# Side-chain substitutions in a minibinder against a carrier domain protein

Our starting design is a helical minibinder of 68 residues that lays its first and third helices against a carrier domain-containing protein from Magnetococcaceae. The structures and binding effects we discuss all come from computation and are not laboratory results.

Target sequence: MQQATIAAILAEAITELNRQLPAESRLQSQDSETILVGEGGVLDSLSLITLFVAVEEQLQEQLDLSLSLLDAMADEGNMAHFHTLGRLTQWLVEQA

Starting design: QTVKEFFIDFLENMIEEFEDENDEEIVKFLKKVLEAVLNADGDLGEDIIKYLRRAYKMFRALLRKKKQ

Predicted starting complex, target first:
Amino acid sequence: MQQATIAAILAEAITELNRQLPAESRLQSQDSETILVGEGGVLDSLSLITLFVAVEEQLQEQLDLSLSLLDAMADEGNMAHFHTLGRLTQWLVEQA
Amino acid sequence: QTVKEFFIDFLENMIEEFEDENDEEIVKFLKKVLEAVLNADGDLGEDIIKYLRRAYKMFRALLRKKKQ
Repeated sequence: MQQATIAAILAEAITELNRQLPAESRLQSQDSETILVGEGGVLDSLSLITLFVAVEEQLQEQLDLSLSLLDAMADEGNMAHFHTLGRLTQWLVEQA
Repeated sequence: QTVKEFFIDFLENMIEEFEDENDEEIVKFLKKVLEAVLNADGDLGEDIIKYLRRAYKMFRALLRKKKQ
């Protein structure tokens, strides 16, 4: 139940992000291997932070979870969790 | 790739964004934060993270203004 909710939150956040991006800058896939942060990724840092803002808002609204993705990202030990969509999804499930 | 590299890029792009908005006070603040991040030795300290939280709030406010 939490996994499905978190997957839906991420899917909606990506849809909203893509609406704000020019077509050539959009995420073209939403599978677990989709790169978010790091080598091979297409999102610039402002786009990533835009995504983080949307995800945080939905986590608070839907799960009453007050989680700062900025603070999590600021820790080198957490950086790997943000590498792909699948990694981020699993990490969020663990926080919920 | 690294936390420091990510936040340098974020701050540089924010500076460009707020320069286009002609918001001199925010640009001045962001340049100060960028300098602190560039000079950090190792992990970002709590003082730098506090400044990054402020920058994040400024960007969040900008996103909400553009959504109206």

On the binder's first helix, F6, F7 and F10 cover a largely hydrophobic patch made of target S45, L46, L48, I49, L70, M73 and A74. Binder V3 sits against target A74, E76 and M79, while binder D9 and N13 hydrogen-bond to target S45.

From the third helix, binder Y56, F59, R60 and L63 lie along the target surface running from L46 to E56, and binder R53 and R64 form salt bridges with target D71 and E57, respectively. We compare each new design with the working design, the best one so far.

## F59Y

With F59Y, the design is predicted to bind more weakly. On the binder's third helix, F59 rests against target L46 and I49, whereas tyrosine keeps only L46. The added hydroxyl may be awkward beside these nonpolar side chains, and we stay with phenylalanine.

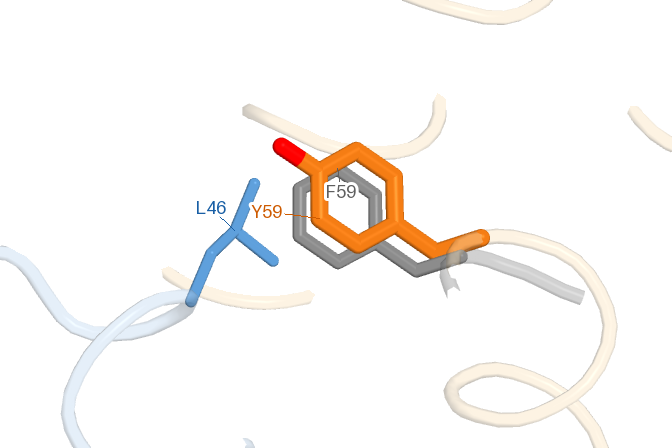
F59Y near target L46, with the old binder laid onto the new pose, the old side chain in gray, the new one in orange and target residues in blue. Throughout, dashed lines are the polar contacts of just the one model drawn; the discussion ignores those that don't recur across predictions.

## Y56M

Y56M makes a poorer predicted binder. The tyrosine spans target I49, V53, E56 and L70 and hydrogen-bonds to E56, but methionine reaches only L70. A flexible chain probably cannot replace a flat ring with a polar group here, so Y56 stays.

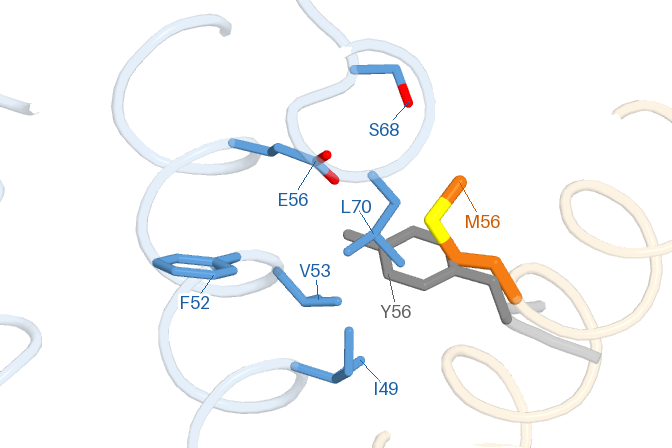
Y56M with target I49, F52, V53, E56, S68 and L70.

## N13V

N13V comes out far behind in the prediction and is dropped. On the first helix, the asparagine hydrogen-bonds to target S45 and leans on target L46. The valine design has no reliable placement on the target, so its contacts cannot tell us what went missing.

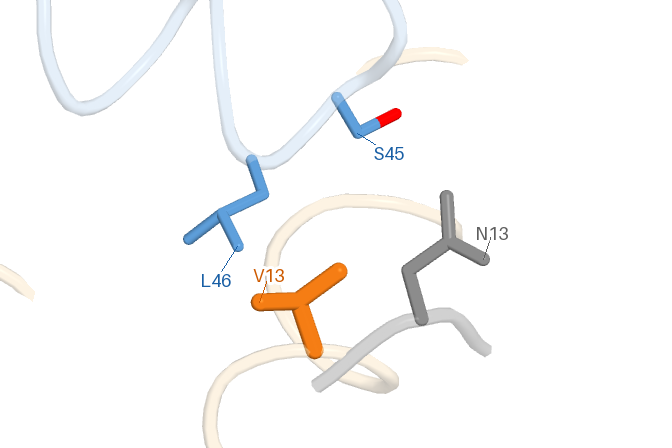
N13V beside target S45 and L46.

## F6L

The F6L design is predicted to bind much more weakly. Phenylalanine touches target S45, L48, I49 and M73, while leucine retains just S45 and M73. Nearby, binder V3 loses its backbone hydrogen bond to target E76. Leucine is hydrophobic too, but seems too small to fill this site, and we keep F6.

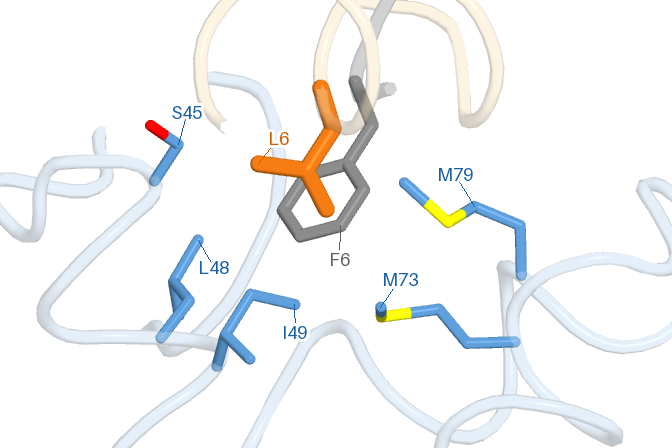
F6L among target S45, L48, I49, M73 and M79.

## E17K

E17K is predicted to bind more tightly. This first-helix glutamate only grazes target L46, and the lysine has no persistent partner, so direct contacts do not explain the gain. The target is acidic overall, and exchanging a negative charge for a positive one may help at a distance. The working design now carries K17.

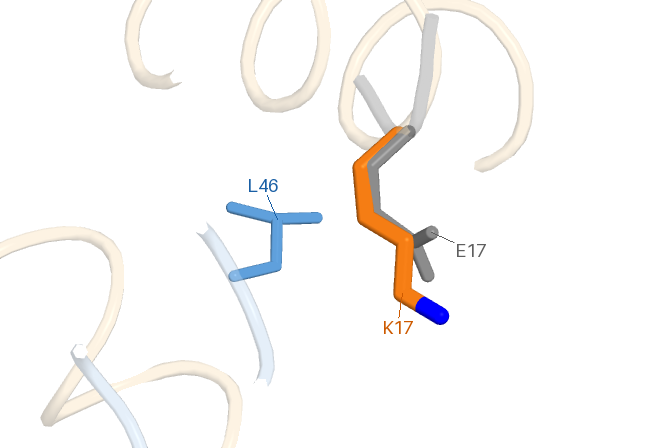
E17K near target L46.

## I49V

I49V leaves predicted binding essentially unchanged. The binder's I49, on the third helix, lies against target A74, and the shorter valine only brushes target D71 and A74. That contact apparently contributes little, but with nothing gained, the isoleucine remains.

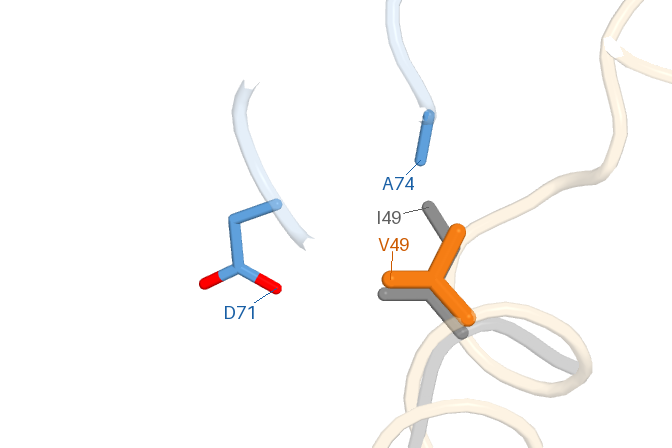
Binder substitution I49V with target D71 and A74.

## F7P/L63M

Together, F7P/L63M give a much poorer predicted binder, and neither is kept. Binder F7 covers target L70, M73 and A74, and binder L63 meets target T50 and V53. The new design finds no dependable pose. Proline removes a ring and tends to disrupt helices, making it the natural suspect, but the pair does not let us separate the effects.

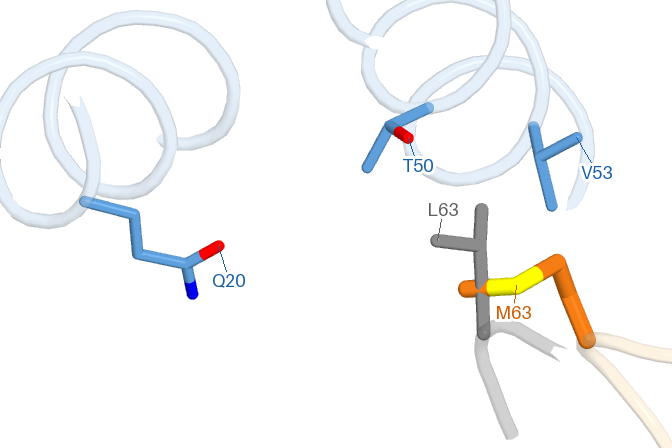
L63M with target Q20, T50 and V53.

## Q1L/D9H

Q1L/D9H falls behind in the prediction. At the binder's tip, glutamine and leucine alike make only glancing contact with target V37 and M79. On the first helix, D9 packs against and hydrogen-bonds to target S45, whereas histidine is left with a backbone hydrogen bond. That may be the cost, though neither substitution is tested alone. Both are set aside.

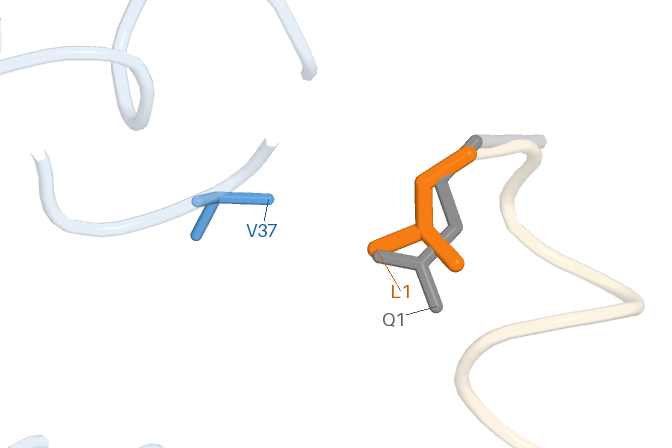
Q1L next to target V37.

## F6V/F59L

Predicted binding is far weaker with F6V/F59L. In the working design, F6 sits among target S45, L48, I49 and M73, and F59 lies on target L46, I49 and T50. With both rings replaced by smaller side chains, no convincing pose emerges. This agrees with F6L, though we cannot say how much F59L adds. Both phenylalanines stay.

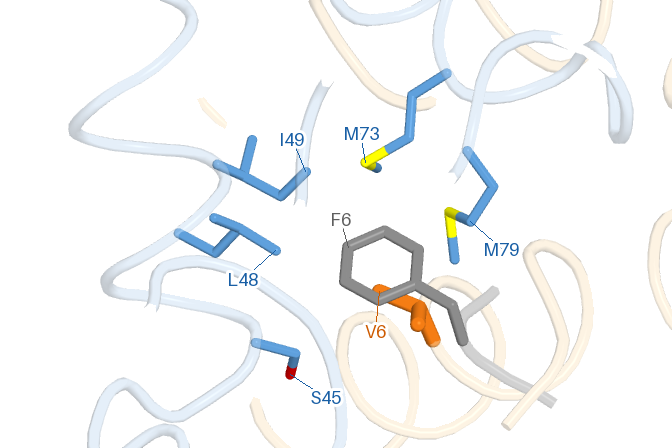
F6V with target S45, L48, I49, M73 and M79.

## E46K

E46K is a far poorer predicted binder and is discarded. Neither residue at this third-helix position makes lasting contact with the target. Binder F7 loses target M73, but that hardly explains so large a drop. Evidently, adding positive charge does not help everywhere on the binder.

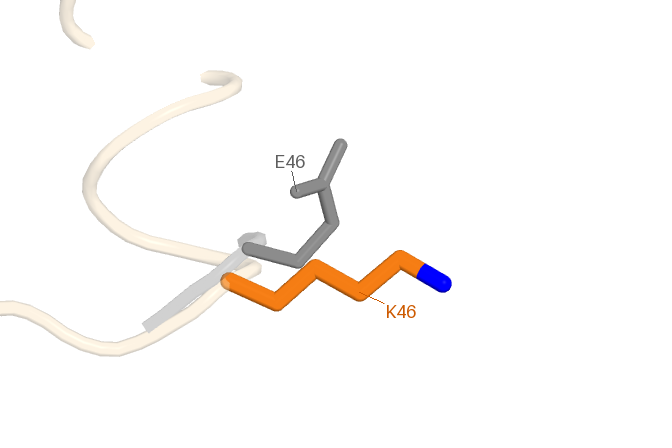
Binder substitution E46K, with no target residue close enough to be drawn.

## F59Y with K17 present

Repeating F59Y on the current working design gives much weaker predicted binding. Tyrosine again holds only target L46, giving up target I49 and T50, and binder Y56 loses its hydrogen bond to target E56. Both backgrounds suggest that the hydroxyl disturbs the packing here, so F59 is retained.

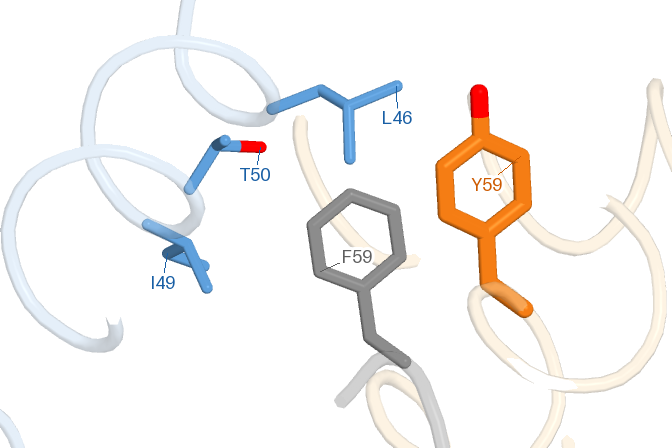
F59Y against target L46, I49 and T50.

## R60I

The prediction puts R60I far behind. Arginine and isoleucine both touch target V53 from the third helix, although binder L63 loses V53 and binder F7 loses target M73. Arginine's length or its charge near an acidic surface may matter, but the contacts leave the cause uncertain. We keep R60.

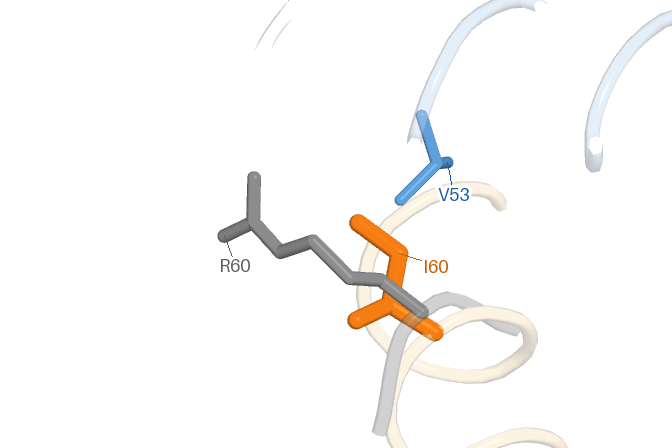
R60I beside target V53.

## I49V/R60Y

I49V/R60Y is predicted to bind more weakly. Binder V49 meets target L70 and D71 in place of A74, while Y60 loses arginine's contact with target V53 and finds no stable replacement. Since I49V alone makes little difference, R60Y is the likelier cause. Neither goes forward.

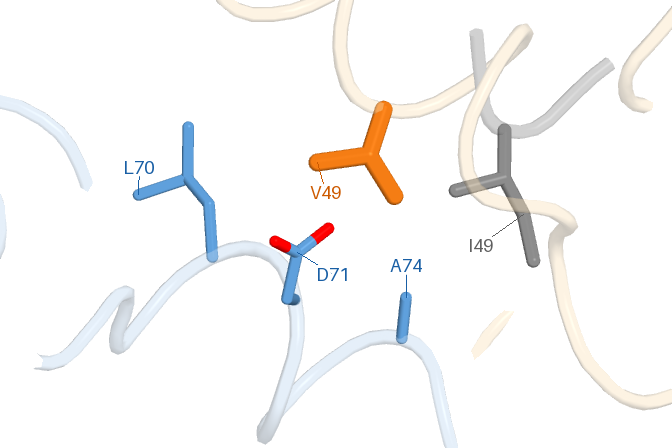
Binder substitution I49V with target L70, D71 and A74.

## F6Y

F6Y comes out a long way behind in the prediction. Tyrosine gains target V37 and M79 and a hydrogen bond to the backbone of target G38, but gives up target I49. Elsewhere, binder N13 and Y56 lose their hydrogen bonds to target S45 and E56. Accommodating the hydroxyl may shift the whole binder, so a new hydrogen bond need not be a net benefit. F6 stays.

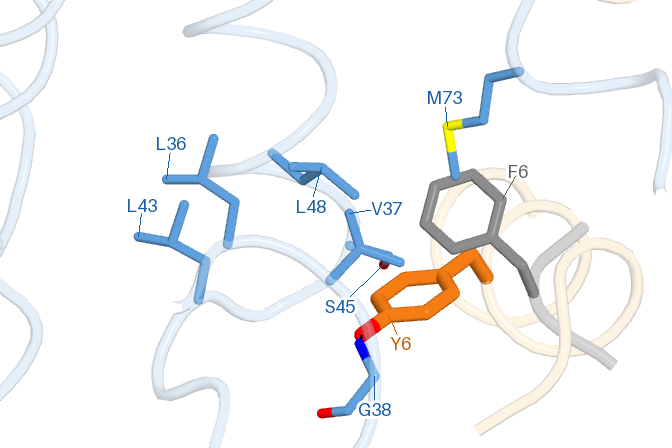
F6Y surrounded by target L36, V37, G38, L43, S45, L48 and M73.

## Q1H/L63Y

With Q1H/L63Y we get a poorer predicted binder. Histidine loses the faint contacts at the binder's tip. Tyrosine keeps target T50 and V53 and extends to target E16, Q20 and A54, but binder F7 loses target M73 and binder I49 loses target A74. The larger ring may gain ground at the edge at the expense of packing elsewhere, though its effect is not isolated. The working design is unchanged.

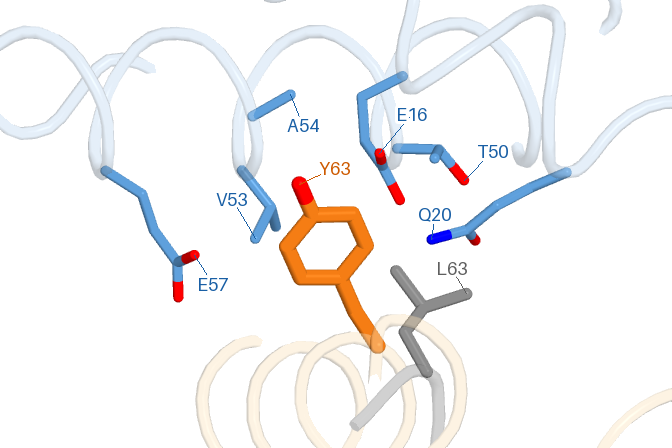
L63Y with target E16, Q20, T50, V53, A54 and E57.

## N13I/K67A

N13I/K67A comes out ahead in the prediction, and both substitutions enter the working design. Isoleucine gives up the hydrogen bond to target S45 and lies against target D44 and L46. Binder F7 moves from target L70 and A74 toward target I49, and binder D9 loses a hydrogen bond to target S45. Position 67, near the binder's end, has no regular target contact as lysine or alanine.

Asparagine's hydrogen bond is therefore dispensable in this setting. Isoleucine may provide packing that the shorter valine cannot, but K67A could also contribute.

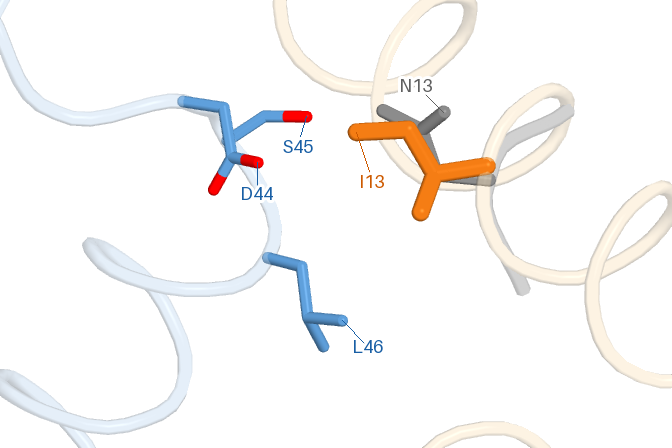
N13I with target D44, S45 and L46.

## Y56H

Y56H is a better predicted binder and becomes the working design. By now, Y56 has shifted to lie on target L46, I49, T50 and V53, with a hydrogen bond to T50. Histidine keeps all of these except L46. The contacts show no obvious gain, but a smaller ring may fit this pose more comfortably while preserving the hydrogen bonding that methionine lacks.

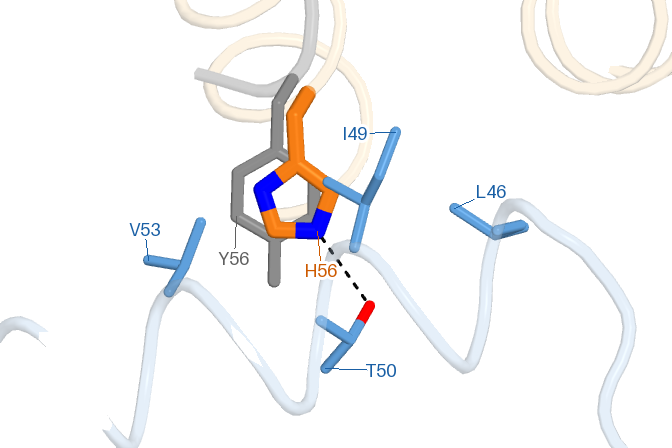
Y56H with target L46, I49, T50 and V53.

## What the target wants from a binder

The best design overall carries N13I/E17K/Y56H/K67A. It is predicted to bind much more tightly than the starting design, and its interface is modelled with confidence.

Final design: QTVKEFFIDFLEIMIEKFEDENDEEIVKFLKKVLEAVLNADGDLGEDIIKYLRRAHKMFRALLRKKAQ

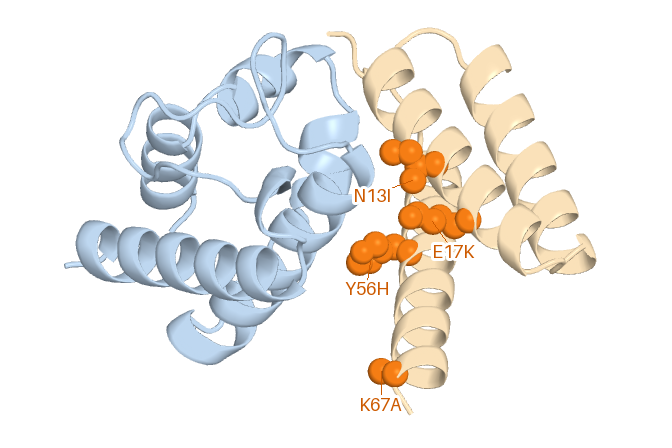
The whole final complex, with the target in pale blue, the binder in pale orange and the side chains that differ from the start as orange spheres.

The predictions favor a hydrophobic first-helix face, with binder F6, F7 and F10 covering the patch around target S45, L46, L48, I49 and M73. Position 6 is the clearest case for phenylalanine, since leucine and tyrosine each carry a large predicted cost. Binder V3 and I13 flank this core, with V3 against target A74, E76 and M79, and I13 against target D44 and L46. V3 and F10 are never varied, so their importance is inferred from contacts.

On the third helix, the predictions favor a compact, hydrogen-bonding ring at binder position 56, facing target I49, T50 and V53. They prefer phenylalanine at 59, beside target L46, and arginine at 60, which ends up hydrogen-bonded to target Q20. Binder R53 supplies a salt bridge to target E56, while binder position 49 accepts isoleucine or valine. Off the contact surface, lysine is favored at binder position 17, but glutamate at 46.

The predictions argue against adding a hydroxyl at binder position 6 or 59, shrinking F6, placing valine at 13 or methionine at 56, and replacing R60 with isoleucine. Proline in the first helix is probably best avoided too. Overall, they favor side chains that fit the hydrophobic patch closely over larger ones that simply touch more of the target.